Our starting design was a nanobody that had no settled way of sitting on its target, a DUF1858 domain-containing protein from Desulfobacter. Every structure and binding outcome I describe came from a model's prediction, and nothing was measured at the bench.

The target was: MTDKSENSSSTGAIEPGMTVLDIVSTYSATQEVFKRWDDKAGECICCNALFEPLETVSEKYNLDLSALVQELKKAADNCRNRINP

The nanobody began as: EVQLQASGGGLVQAGGSLRLSCAASGRTSSIILMAWFRQAPGKEREFVTAILWRMGTASYTDSVKGRFTISRDNAKNTVYLEMNSLKPEDTAVYYCATMTRPAGGPLDIEPLFDYWGQGTQVTVSS

The two are predicted to dock like this:
Amino acid sequence: MTDKSENSSSTGAIEPGMTVLDIVSTYSATQEVFKRWDDKAGECICCNALFEPLETVSEKYNLDLSALVQELKKAADNCRNRINP
Amino acid sequence: EVQLQASGGGLVQAGGSLRLSCAASGRTSSIILMAWFRQAPGKEREFVTAILWRMGTASYTDSVKGRFTISRDNAKNTVYLEMNSLKPEDTAVYYCATMTRPAGGPLDIEPLFDYWGQGTQVTVSS
Repeated sequence: MTDKSENSSSTGAIEPGMTVLDIVSTYSATQEVFKRWDDKAGECICCNALFEPLETVSEKYNLDLSALVQELKKAADNCRNRINP
Repeated sequence: EVQLQASGGGLVQAGGSLRLSCAASGRTSSIILMAWFRQAPGKEREFVTAILWRMGTASYTDSVKGRFTISRDNAKNTVYLEMNSLKPEDTAVYYCATMTRPAGGPLDIEPLFDYWGQGTQVTVSS
């Protein structure tokens, strides 16, 4: 419903509405972010929430959504700088 | 293009085991993940399990956790589905599928899984 194009990001934006699969399929390095966050979630996020939006993941596991998005963005930037597919 | 060959289905009694295989050929370097789906008569196709190709991380739907294990053999470009403690509700045609391009988000109308194998029937009798 509310589609805002403000944050028109320069580098493959990561948005709370994206699923775990959307993110890891675009930037493989983001899998490591989810692995670090598994401790906070109490289980493997990629294993249990692969098709869930980040918003749903944060609600399900009581996680800080903005912090998760920030770390995913950092990993995505690092992936881009390594090898251009 | 990627081509997928699924095999290993059959008839088994409840509590039994089966091993499915899905061999990939063609442009296999583009594979991001491989997945198994299943479709029972009169039901919609549902996700069963997937394995992320590069890192080997596996995902499972709740109803198969602890009973099914997905694995891959990189040298053969093949994934396996070990199915244990089978139940009648696992009866379905099982399909393997690949994702070879990144997901495009909610506005992308392209199918998420772009290549599909022929199904293999799994029948679990009570």

Numbering runs straight along each chain, with no antibody scheme. Every substitution was in the binder, and each trial was compared with the reference, the best design up to that point.

Trial 1 was P102E in CDR3, where the proline had no dependable partner. The prediction put it behind the reference. The pose remained uncertain, so contacts could not explain why.

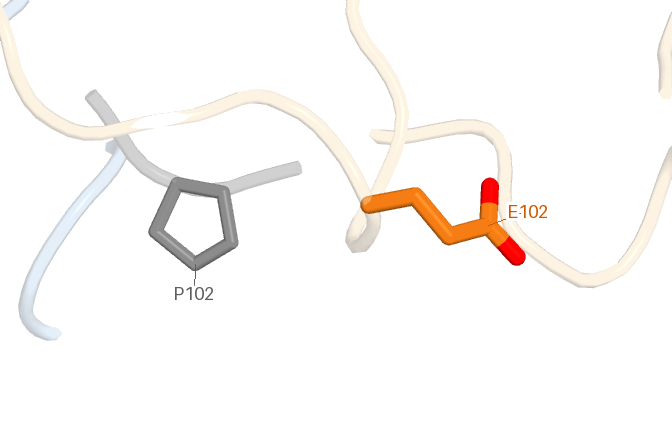
P102E, with the old binder laid onto the new pose and no target residue near enough to draw; close-ups show old side chains gray, new ones orange and target residues blue. The close-ups each come from a single predicted structure, whose polar contacts are dashed; a bond that most other predictions lack is treated as absent in the text.

Trial 2 made M99V, at another CDR3 position without a reliable contact. Predicted binding worsened. Valine is shorter and branched, but with the binder still unplaced I could not tie that to the result.

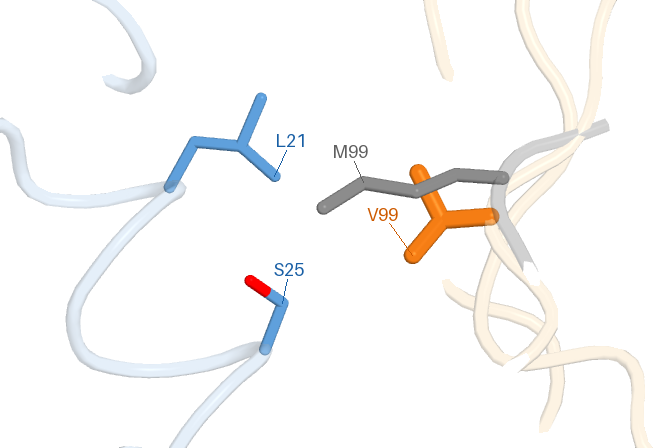
M99V with target residues L21 and S25.

Trial 3 combined L52Y+S59P+G105A across CDR2 and CDR3, all at positions with undefined contacts. The model treated this as a downgrade. No clear pose emerged, and no single substitution could be blamed.

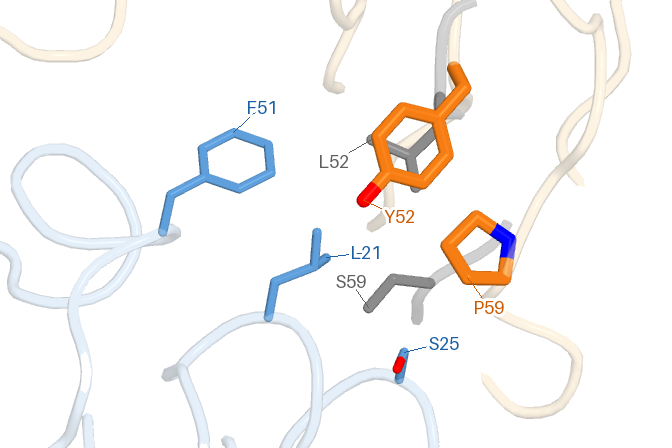
L52Y+S59P with target L21, S25 and F51, the old binder laid onto the new pose.

Trial 4 tried A50S+L112I+F113R, again in CDR2 and CDR3, and again without known partners. Computed binding was reduced, tentatively. The placement stayed unresolved, and we kept the starting design.

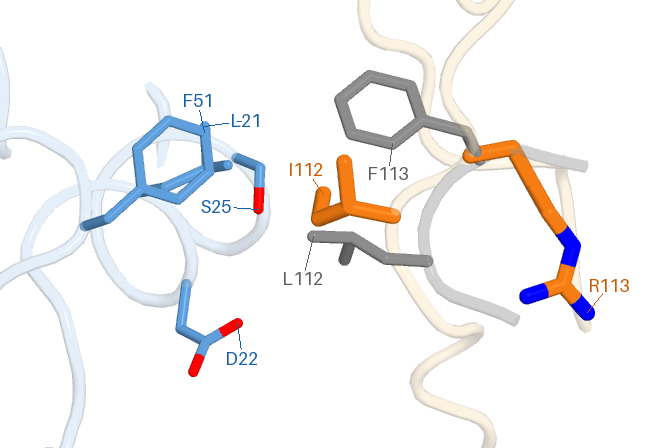
L112I+F113R with target L21, D22, S25 and F51.

Trial 5 was A103G, removing a methyl group from CDR3 of the still unplaced binder. The predicted hold on the target tightened. A pose appeared, with the glycine grazing the target's D22. Glycine allows backbone angles that alanine disfavors, which may have let the loop settle against that helix. This became the reference.

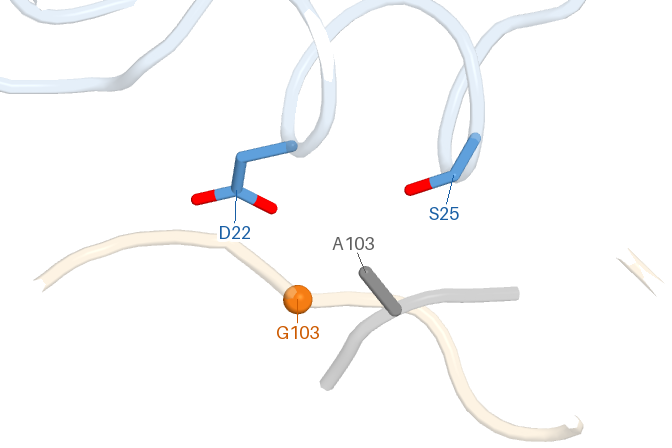
A103G with target D22 and S25.

Trial 6, L107G, removed a CDR3 leucine that had no lasting contact with the target. In a word, the prediction was better. The glycine found no partner either, but the binder's P102 now lay against the target's S25, while its M55 left the target's V24. I suspect an indirect effect through loop shape. We carried it forward.

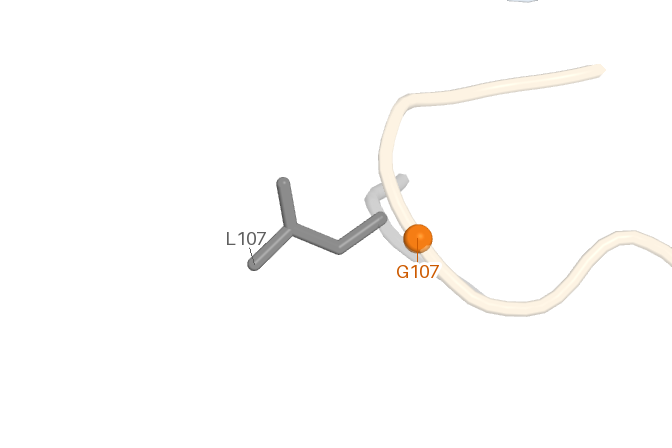
L107G, with no target residue near enough to draw.

Trial 7 was G103I, at a glycine whose backbone by now hydrogen-bonded to the target's S25. It came out far behind the reference in the prediction. Isoleucine only brushed the target's L21 and D22, and the backbone bond disappeared. The binder's P102 and T57 lost their packing, although its M55 reached target S28 and its T57 bonded to target Q31. With alanine also inferior, this position seemed to favor having no side chain.

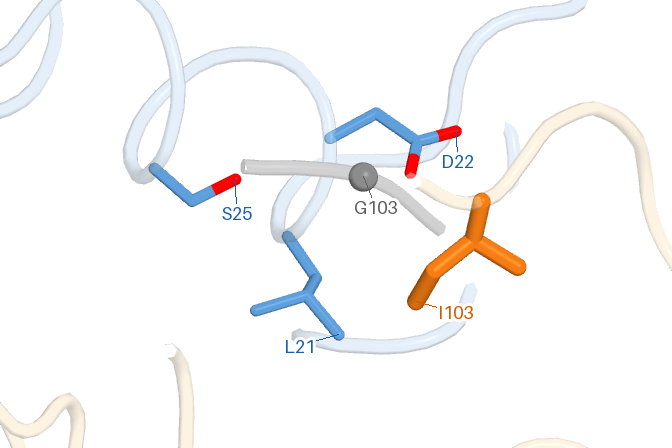
G103I with target L21, D22 and S25.

Trial 8, L52V, shortened a CDR2 leucine that rested on the target's V24. Modelled binding worsened sharply. Valine met the target's L50 instead, so leucine's extra reach probably mattered more than hydrophobicity alone.

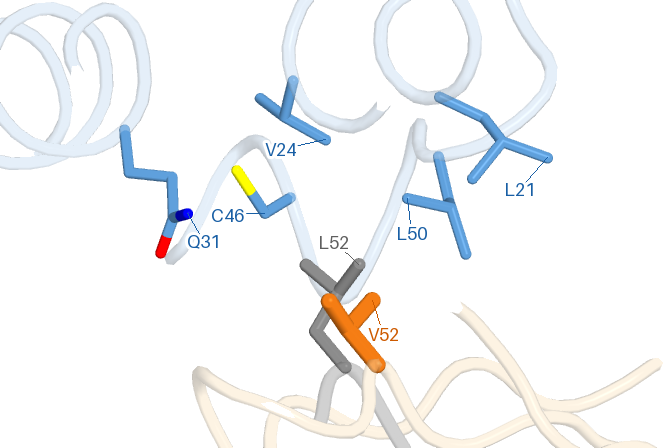
L52V with target L21, V24, Q31, C46 and L50.

Trial 9 was T57S+M99Y. The CDR2 threonine had lain against the target's C46 and C47, and the methionine against its L21. Think of this pair as a predicted upgrade. Serine only skimmed target C44, C46 and C47, while tyrosine kept L21 and both packed against and hydrogen-bonded to target S25. The binder's L33 and L112 gained target L50 and F51 respectively, though its S59 lost packing on target C47 and its G103 lost the S25 bond. A ring tipped with a hydroxyl plausibly suited this partly greasy, partly polar spot, but neither substitution was tested alone. Both entered the reference.

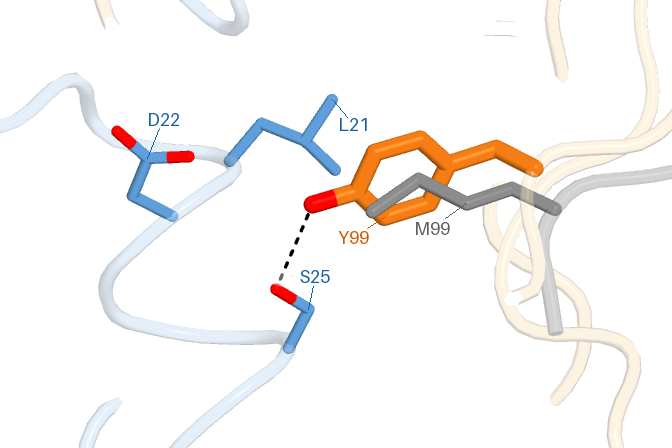
M99Y with target L21, D22 and S25.

Trial 10, I32N, replaced a CDR1 isoleucine that leaned on the target's S25. Computed binding was greatly reduced, and the pose became uncertain. Even beside a serine, nonpolar bulk apparently served better than an amide.

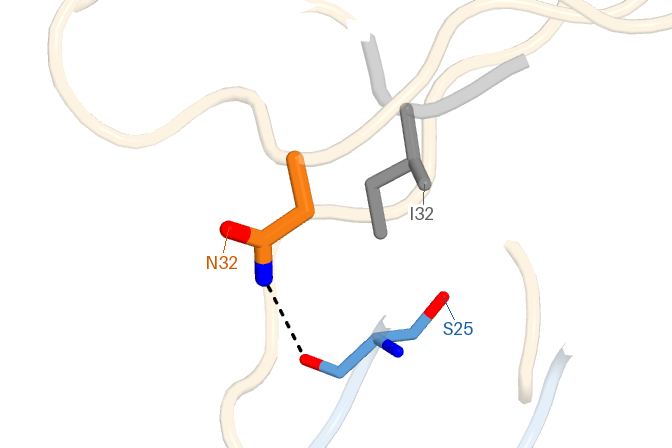
I32N with target S25.

Trial 11 was R54S+P106T. The CDR2 arginine had no consistent partner, and the CDR3 proline sat against the target's T19 and P53. The predicted hold loosened. Serine hydrogen-bonded to the target's Q31, while threonine kept T19 but lost P53, which may have outweighed the new bond.

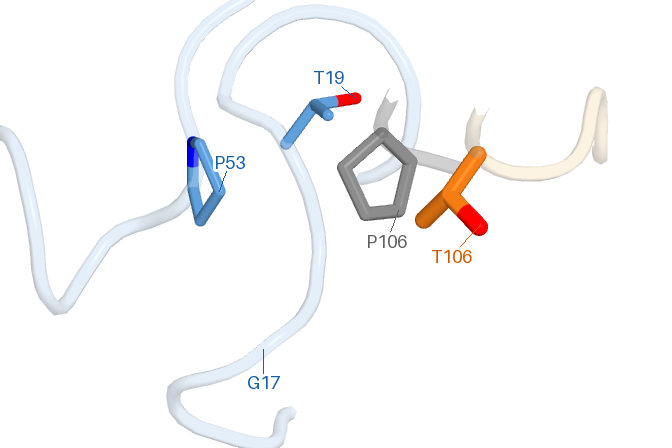
P106T with target G17, T19 and P53.

Trial 12 tried I32N+S59M, where the isoleucine touched target S25 and the CDR2 serine hydrogen-bonded to the backbone of target C47. I would sum up the prediction as much worse. Asparagine made no stable contact, methionine traded the bond for packing on target L50, and the binder's Y99 lost its bond to S25. Since I32N had been so costly alone, this said little about methionine.

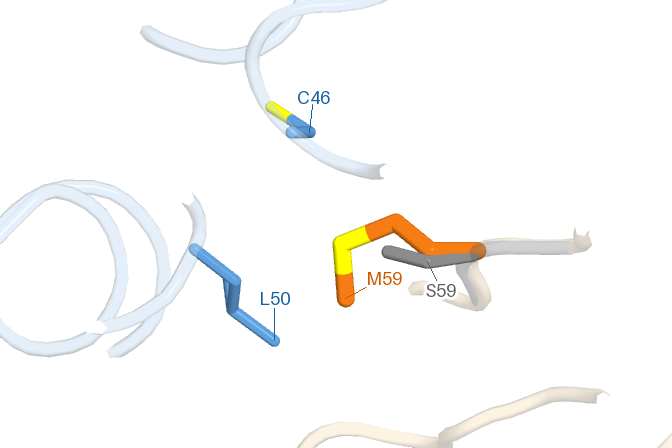
S59M with target C46 and L50, the old binder laid onto the new pose.

Trial 13 took R54S by itself, replacing that unengaged arginine. It came out about level in the prediction, and the reference stayed. The bond to target Q31 formed again, perhaps gaining little because water competes for such partners. That pointed to P106T as the cost in trial 11.

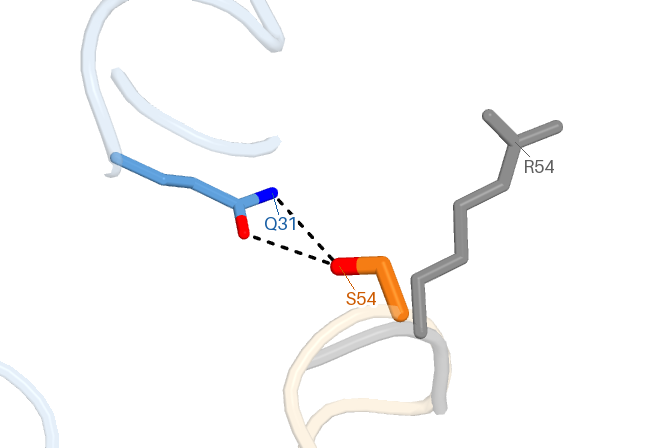
R54S with target Q31.

Trial 14 was L33V+L112R. The binder's L33, in CDR1, nestled among target L21, L50 and F51, and its L112 also met F51. Predicted binding worsened greatly, and the model could no longer place the binder reliably. Shortening one side chain or bringing charge to this hydrophobic patch could each have done it.

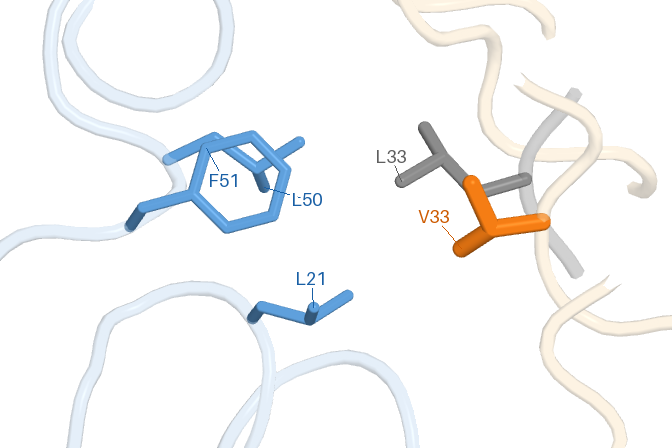
L33V with target L21, L50 and F51.

Trial 15 combined W53L+R54S+P106T. Neither the CDR2 tryptophan nor the arginine had a firm contact, while the proline touched target T19 and P53. The model saw an upgrade. Leucine found no partner, but serine bonded to target Q31, threonine held both T19 and P53, and the binder's L52 gained packing on target V24. Only W53L separated this from trial 11, so it made the difference in this setting, perhaps by letting CDR2 seat more closely. All three joined the reference.

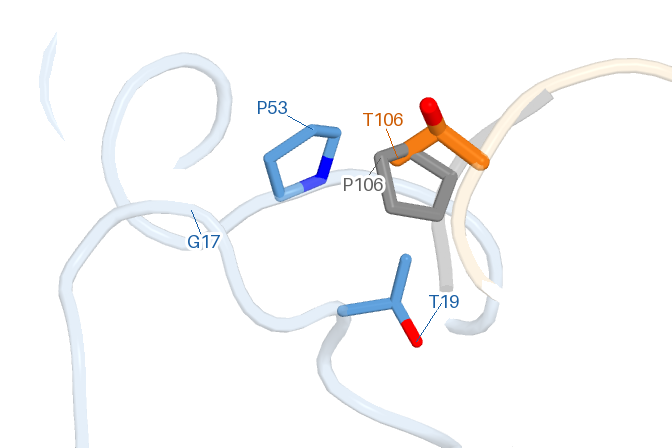
P106T with target G17, T19 and P53.

Trial 16, L112P, changed the CDR3 leucine lying on the target's F51. Computed binding fell steeply, and the pose lost its definition. Proline has less reach and constrains the backbone, either of which could have disturbed that packing.

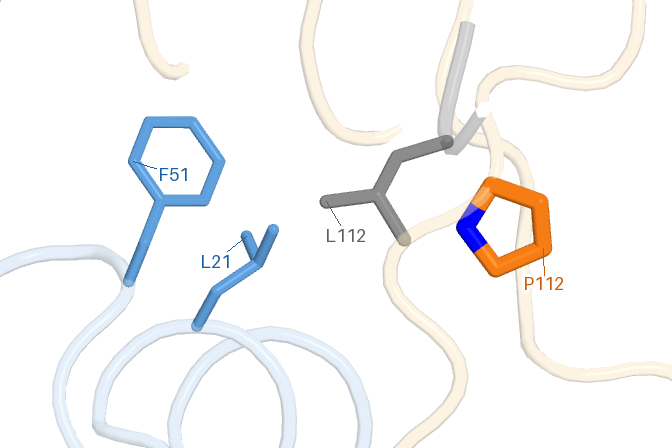
L112P with target L21 and F51.

Trial 17 was I109T, at another CDR3 residue touching target F51. The predicted hold loosened greatly. Threonine made no lasting contact, and the binder's P102, G103 and T106 lost their links to target S25, D22 and P53 respectively. New hydrogen bonds, from binder S59 to the backbone of target C46 and from binder K65 to target N48, did not compensate. The isoleucine had probably anchored the loop.

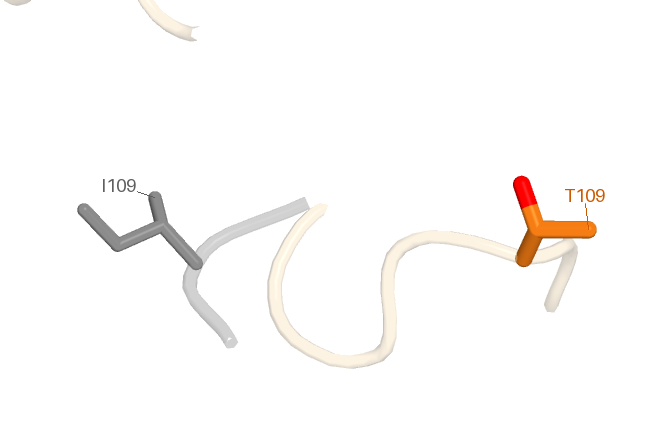
I109T, with the old binder laid onto the new pose and no target residue near enough to draw.

Trial 18 paired Y99F+I109M, where tyrosine touched target L21 and bonded to S25, and isoleucine touched target F51. In short, the prediction was far worse. Both replacements kept that packing, but the hydroxyl's bond was gone and the binder's T106 left target P53. The missing bond, methionine's floppier shape, or both could have been responsible.

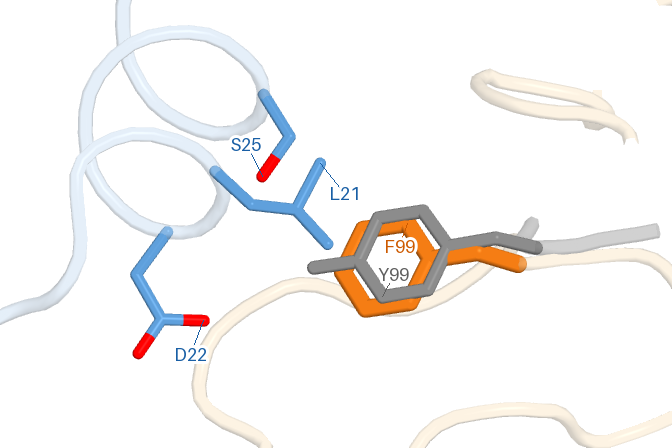
Y99F with target L21, D22 and S25.

Trial 19 was L33E+S57P. The leucine sat among target L21, L50 and F51, and the serine lightly touched target C44, C46 and C47. This was predicted to fall far behind the reference, with no reliable pose. Burying a carboxylate in that patch seemed the likelier cause, though proline might also have bent CDR2.

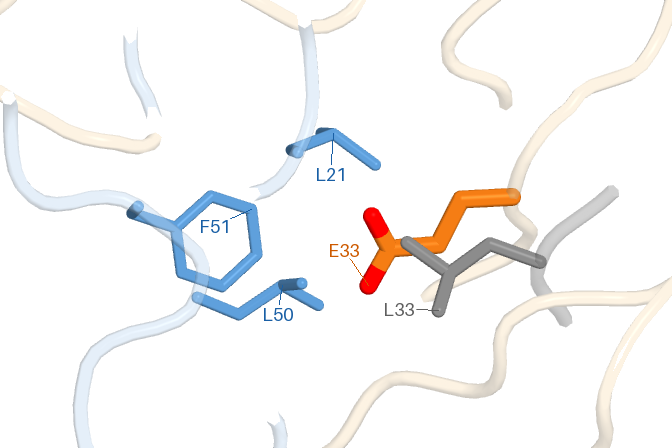
L33E with target L21, L50 and F51.

The best design overall was therefore the one from trial 15, carrying W53L+R54S+T57S+M99Y+A103G+P106T+L107G. It had a confidently modelled interface and was predicted to bind far better than the start.

Its sequence was: EVQLQASGGGLVQAGGSLRLSCAASGRTSSIILMAWFRQAPGKEREFVTAILLSMGSASYTDSVKGRFTISRDNAKNTVYLEMNSLKPEDTAVYYCATYTRPGGGTGDIEPLFDYWGQGTQVTVSS

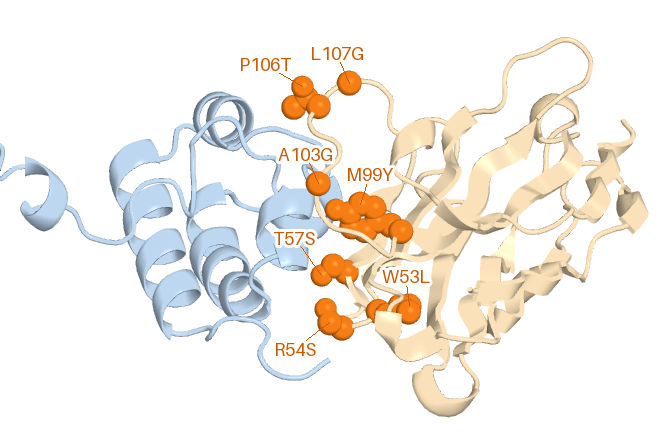
The final complex, with the target pale blue, the binder pale orange and side chains that differ from the start as orange spheres.

So what did this target want? Above all, the predictions favored hydrophobic cover over its L21, L50 and F51. The binder's L33 spanned that patch, its I109, L112 and framework F47 gathered around F51, and a full-length leucine at 52 bridged target V24 and L50. Along the target helix bearing D22, S25 and T26, they favored nonpolar packing from binder I32 and P102, a tyrosine at 99 that could both pack and hydrogen-bond, and a glycine at 103 whose backbone bonded to D22.

Around that core, binder S59 bonded to the backbone of target C47, M55 lay on target Q31 and K35, S54 bonded to Q31, and T106 covered target T19 and P53. The last two paid off only in company with leucine at 53, which, like glycine at 107, showed that smaller residues without target contacts could help. The predictions argued against charge, polarity or proline facing the hydrophobic patch, shortening the leucines there, an amide at 32 and bulk at 103. Extra hydrogen bonds at the edge did not make up for lost packing in the middle.